# Minibinder design against a Turicibacter acetyltransferase

The target is a GNAT family acetyltransferase from Turicibacter, possibly one domain of the full protein. The binder is a 72-residue minibinder.

Target sequence: MRIAYYEAEYLEECAELLQKVYNNEQWGCHWSEIKSKKYIAELSQIPRFVGFLLLNDEEELIGAALCHERTWWYKDELFIDEFFIDPDSQQRGYGSKLLKYMTKYSKEQKLAGLTLMTNNLIVADFYHKNKFHDHEIYFMYKGVENIAD

Starting binder sequence: MSFEELMERFEEVSAKLKKALKENREGDDPDDPELKAEIAALEKEYLSLIRQGNDMSAEGKHYFYVDPKNPR

The site includes the target loop around Trp27, the strand around Phe83, and the loop and helix from Thr118 to Lys129. The binder meets it with two helices and a C-terminal loop. All structures and outcomes here are computed predictions, untested by experiment.

Each round makes replacements in the best design so far, called the reference. Target residues are labelled as such; all others are the binder's.

## Round 1

Checked in silico, p.Tyr63Asp with p.Arg72Trp looks like a wash. In the binder loop, Asp63 keeps tyrosine's contact with target Tyr141. Trp72 gives up target Phe126 and a backbone bond to target Gln91, but reaches target Trp27, Gln90 and Val123. Asp67 loses two hydrogen bonds, which may offset the added packing.

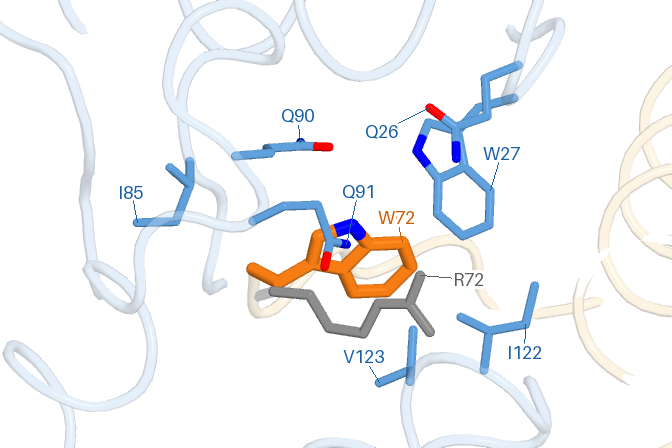
Position 72 in p.Arg72Trp, with the old side chain gray, the new one orange, and target residues including Trp27, Gln90 and Ile122 blue. In every panel, a dashed line is a polar contact in that particular model; the discussion ignores those that don't recur across predictions.

## Round 2

In the model, p.Arg25Tyr with p.Val66Gln renders the binder less sticky toward the target. Arg25, on helix 1, forms a salt bridge with target Asp125 and a hydrogen bond to target His128. Neutral tyrosine only rests against that histidine. In the loop, Gln66 trades target Asn120 for target Cys29. The lost charge pair is a plausible cause, though neither replacement is tested alone.

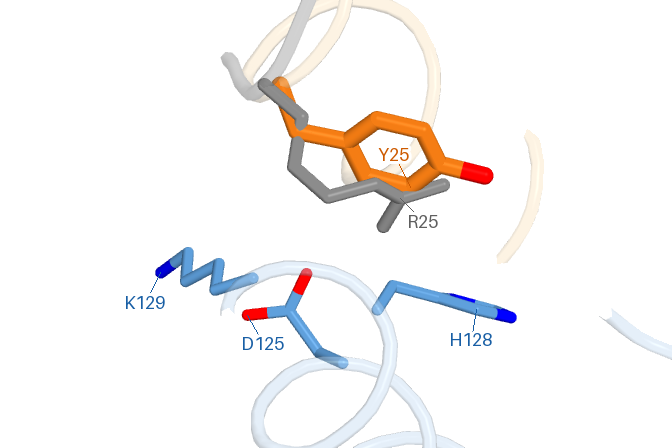
The p.Arg25Tyr replacement beside target Asp125, His128 and Lys129.

## Round 3

With p.Asn54Gln and p.Arg72Asn, the binder's predicted hold on the target is essentially unchanged. On helix 2, the longer amide of Gln54 still bonds to the backbone of target Trp27. Asn72 loses target Ile122 but keeps target Phe126 and the backbone pairing with target Gln91, which needs no particular side chain.

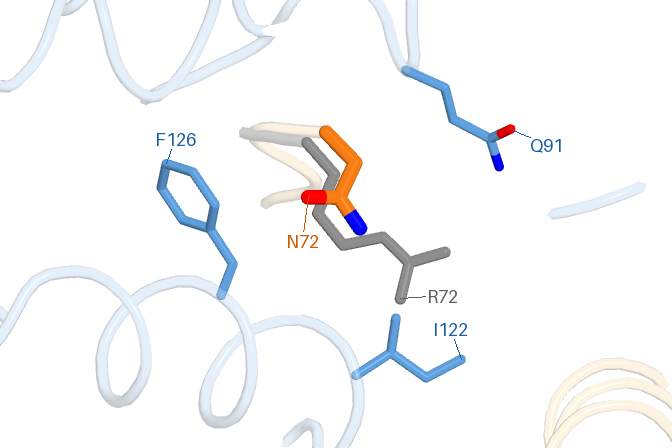
The p.Arg72Asn replacement with target Gln91, Ile122 and Phe126.

## Round 4

The form carrying p.Asp67Ser and p.Pro68Ile is predicted to grip the target about as tightly as the reference. Asp67 bonds to target Thr118, Asn119 and Asn120, and Pro68 lies against target Tyr22, whereas neither new loop residue makes a lasting contact. The contacts do not explain why these losses cost so little.

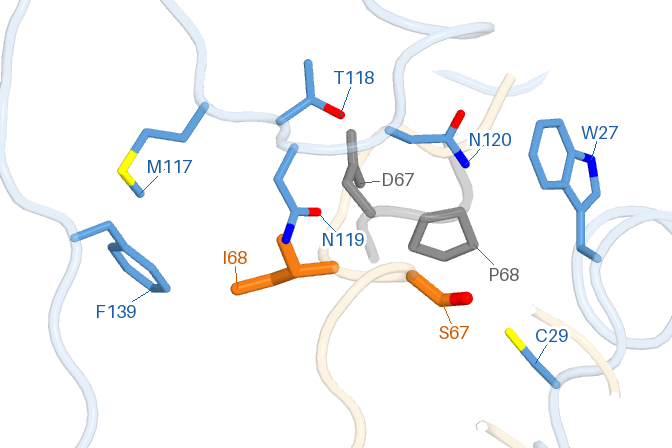
The p.Asp67Ser and p.Pro68Ile replacements near target Trp27, Thr118 and Asn119.

## Round 5

Together, p.Pro68Ile and p.Asn70Ala improve predicted binding, and this design becomes the reference. Where proline meets only target Tyr22, the branched, hydrophobic Ile68 also reaches target Trp27 and Cys29. Ala70 gives up asparagine's contact with target Trp27 and pairs its backbone with those of target Phe83 and Ile85. Lys69 gains contacts with target Leu116 and Met117.

The loop seems to settle more closely against the target strand. Ile68 has a different partner in round 4, so the comparison cannot assign the gain to either replacement.

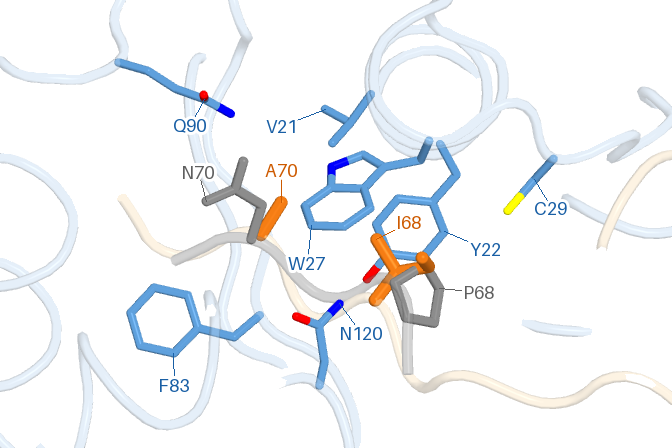
The p.Pro68Ile and p.Asn70Ala replacements among target Tyr22, Trp27, Cys29 and Phe83.

## Round 6

In silico, p.Asn24Arg with p.Arg72Trp looks like a downgrade. On helix 1, Asn24 only grazes target Lys129. Arg24 brings a like charge near that lysine and takes over the salt bridge to target Asp125 from Arg25. Trp72 spreads across more of the target than arginine, but apparently does not make up for this rearrangement.

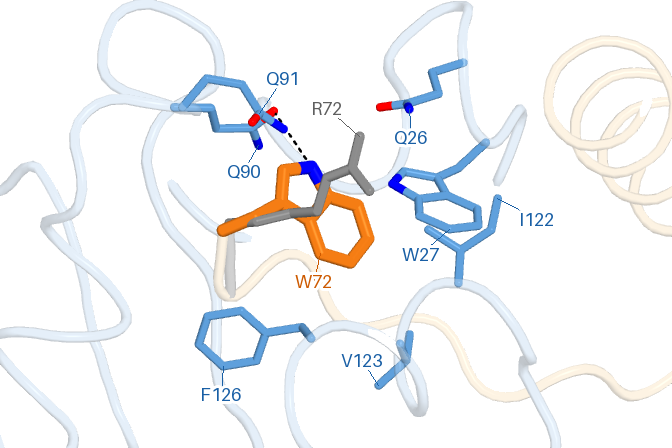
The p.Arg72Trp replacement among target Trp27, Gln90, Gln91 and Phe126.

## Round 7

As modelled, p.Asp67Leu with p.Arg72His makes the binder less sticky. Leu67 makes backbone bonds and touches target Phe139, but its hydrocarbon side chain cannot reproduce aspartate's hydrogen bond to target Thr118. His72 only skims the surface, whereas arginine lies against target Ile122 and Phe126. Either loss could matter.

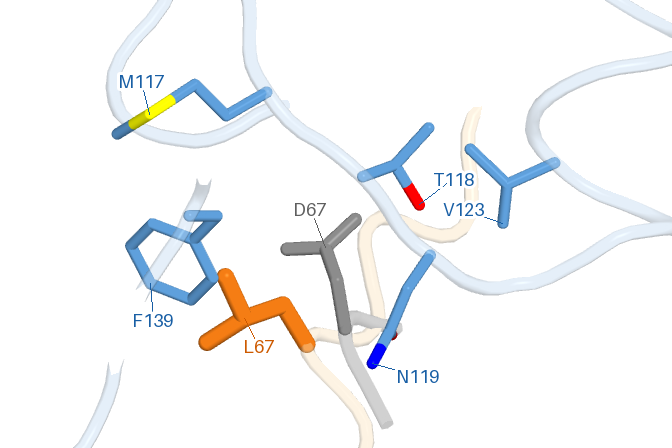
The p.Asp67Leu replacement beside target Thr118, Asn119 and Phe139.

## Round 8

With p.Lys18Gly and p.Ala70Asn, the computed hold loosens. Glycine removes most of lysine's contact with target Leu121 and may destabilize helix 1. Restoring Asn70 keeps the backbone pairing with the target strand, so that pairing does not require alanine. However, neighboring Lys69 loses its contacts with target Tyr22 and Leu116.

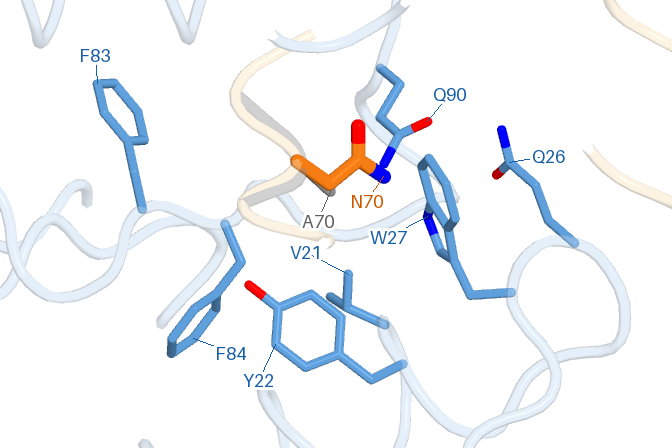
The p.Ala70Asn replacement near target Tyr22, Trp27 and Phe83.

## Round 9

The form with p.Ile50Tyr and p.Arg72Leu is expected to grip less tightly. On helix 2, Tyr50 keeps target Trp27 and adds target Asn119 and Asn120, hydrogen-bonding to Asn119. Leu72 retains target Phe126 but loses target Ile122. Leu47, Asp55 and Val66 each lose a contact too, perhaps because the larger ring shifts the helix.

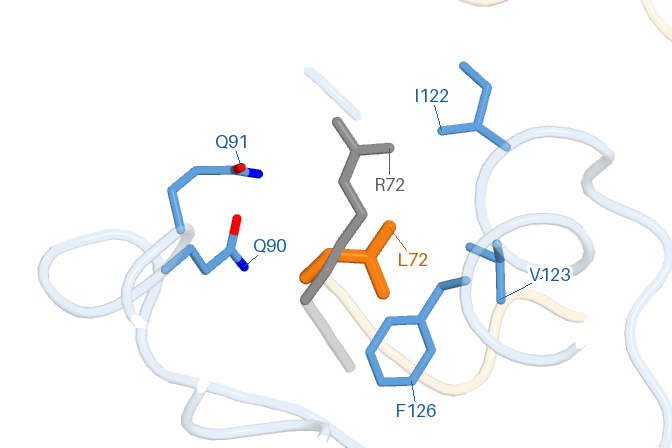
The p.Arg72Leu replacement with target Gln91, Ile122 and Phe126.

## Round 10

Together, p.Arg25Tyr and p.Ile50Trp greatly weaken predicted binding. Tyr25 again forfeits the salt bridge to target Asp125. Trp50 exchanges isoleucine's packing against target Trp27 for a bond to its backbone, and Asp67 loses its side-chain bond to target Thr118. Lost charge pairing and excess bulk may compound each other.

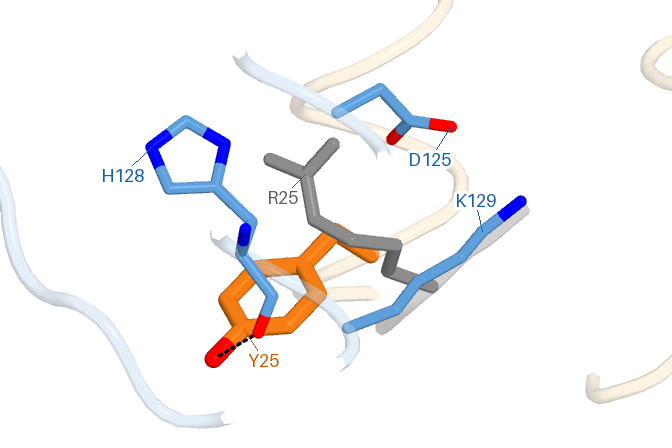
The p.Arg25Tyr replacement near target Asp125, His128 and Lys129.

## Round 11

Checked computationally, p.Lys18Met with p.Asp67Tyr looks like a downgrade. Methionine preserves lysine's contact with target Leu121. Tyr67 lies against target Met117 and Thr118 but hydrogen-bonds only through its backbone. As in round 7, Ile50, Tyr65 and Ile68 each lose a contact, suggesting that replacing Asp67 unsettles its surroundings.

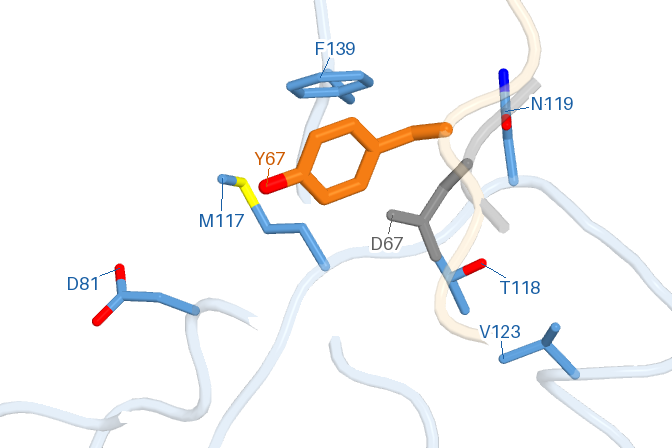
The p.Asp67Tyr replacement beside target Met117, Thr118 and Asn119.

## Round 12

In the model, p.Asp67Ser with p.Ala70Thr leaves the binder less sticky. Ser67 keeps the backbone bonds but lacks the side-chain bond to target Thr118. Thr70 preserves the strand pairing and adds target Val21, while Ile50, Tyr65 and Lys69 each shed a contact. Serine is tolerated in round 4, so the cost may reflect threonine or the altered loop setting.

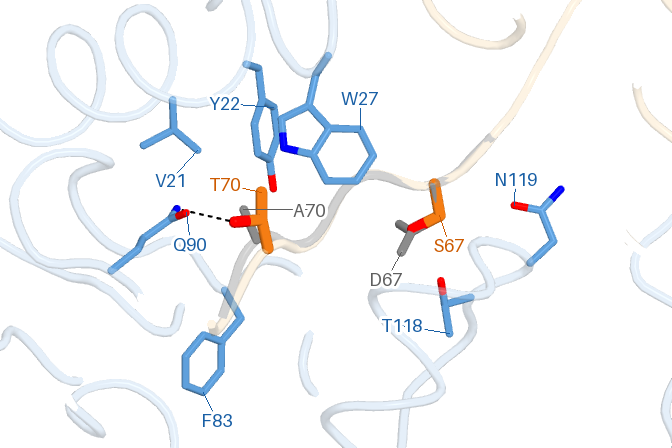
The p.Asp67Ser and p.Ala70Thr replacements with target Val21, Phe83 and Thr118.

## Round 13

With p.Leu47Phe and p.Ile68Tyr, the predicted hold loosens. Phe47, on helix 2, meets the same target residues as leucine, and Tyr68 extends to target Trp31. Yet Ile50 loses target Trp27, and Lys69 its bond to target Tyr22. Two added rings may crowd this already aromatic patch.

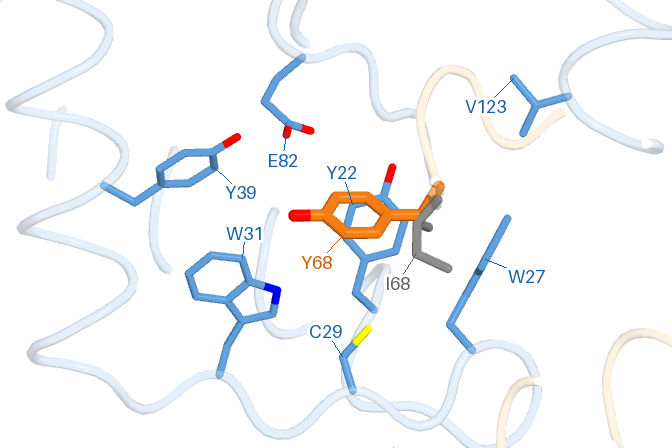
The p.Ile68Tyr replacement among target Tyr22, Trp27, Cys29 and Trp31.

## Round 14

The form carrying p.Arg25Met and p.Tyr46Gln is predicted to grip far less tightly. In the reference, Tyr46 on helix 2 covers target Leu121 and Ile122 and bonds to that leucine's backbone. Glutamine lacks its ring, and methionine lacks the charge of Arg25. The variant cannot be placed reliably on the target, so its contacts are unknown.

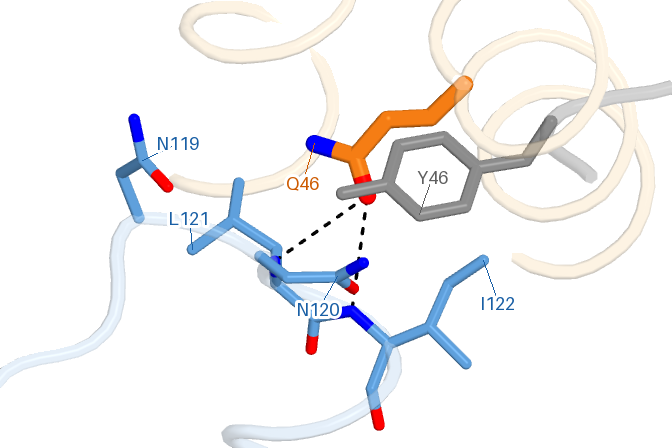
The p.Tyr46Gln replacement with target Asn119, Asn120, Leu121 and Ile122.

## Round 15

Together, p.Leu21Tyr and p.Leu47Thr improve computed binding, giving a new reference. On helix 1, Tyr21 keeps leucine's contacts with target Leu121 and Asp125 and adds target Ile122. The smaller Thr47 releases that isoleucine while retaining target Gln26 and Trp27. Asn24 gains a hydrogen bond to target Lys129. One side chain may make room for the other, but their effects are not separated.

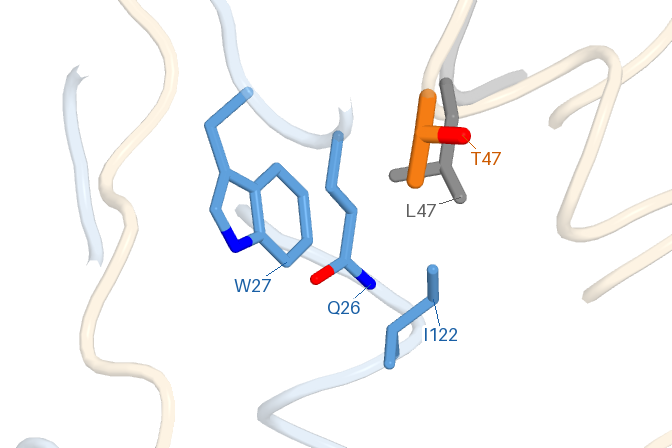
The p.Leu47Thr replacement beside target Gln26, Trp27 and Ile122.

## Round 16

In silico, p.Arg25Ile with p.Tyr46Gly looks like a large downgrade. Isoleucine cannot form the salt bridge to target Asp125, and glycine removes tyrosine's hydrogen bond and nearly all its packing. Ser14 and Leu17 find new contacts, which apparently fall well short of compensating.

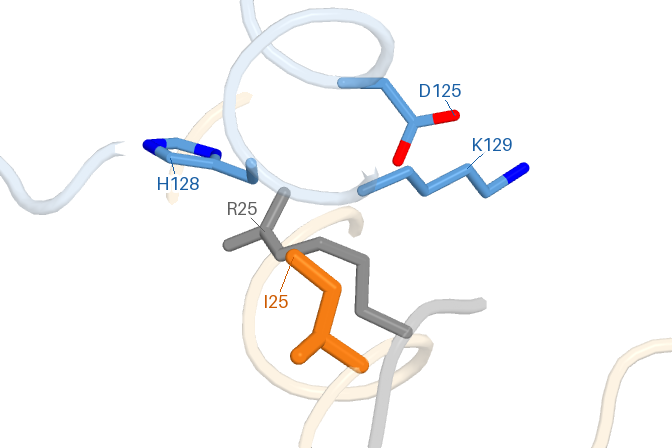
The p.Arg25Ile replacement near target Asp125, His128 and Lys129.

## Round 17

As modelled, p.Tyr46Leu with p.Asp55Asn renders the binder far less sticky. Leu46 still touches target Ile122 but loses both the packing and the hydrogen bond with target Leu121, a residue Tyr21 also loses. On helix 2, Asn55 keeps aspartate's bond to target His30. That makes position 46 the likelier cause, though it is not isolated.

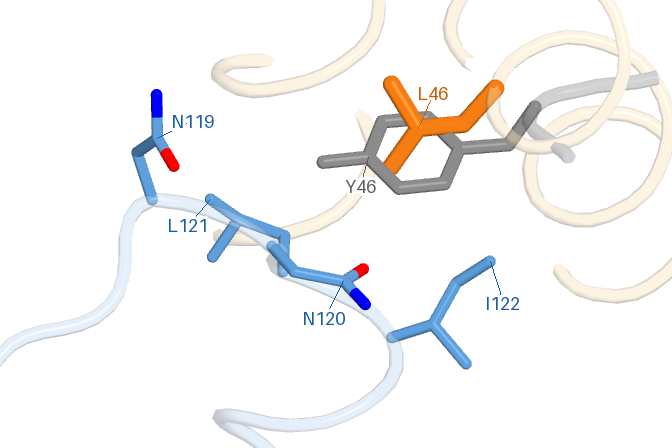
The p.Tyr46Leu replacement beside target Asn120, Leu121 and Ile122.

## The resulting design

The best design comes from round 15 and carries p.Leu21Tyr, p.Leu47Thr, p.Pro68Ile and p.Asn70Ala. It is predicted to bind far better than the start, with a confidently modelled interface.

Final binder sequence: MSFEELMERFEEVSAKLKKAYKENREGDDPDDPELKAEIAALEKEYTSLIRQGNDMSAEGKHYFYVDIKAPR

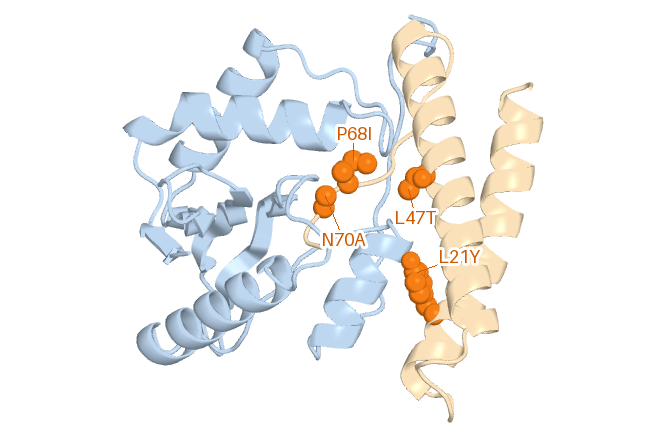
The final complex, with the target pale blue, the binder pale orange, and side chains that differ from the start as orange spheres.

## What this target wants

Because replacements come in pairs, preferences at single positions are inferences. Against the target helix, the predictions favor tyrosines at binder positions 21 and 46 covering target Leu121 and Ile122, with Arg25 pairing with target Asp125. Every large predicted loss involves replacing Arg25, Tyr46 or both.

Around target Trp27, they favor modest side chains such as Thr47, Ile50 and Ile68. In the binder loop, they favor Asp67 bonding to target Thr118 and a small Ala70 whose backbone pairs with the target strand. No variant that replaces Arg72 comes out ahead.

The predictions argue against removing the charge at 25 or the tyrosine at 46, adding a competing arginine at 24, and placing bulky aromatics at 47, 50, 67 or 68, even where they add contacts.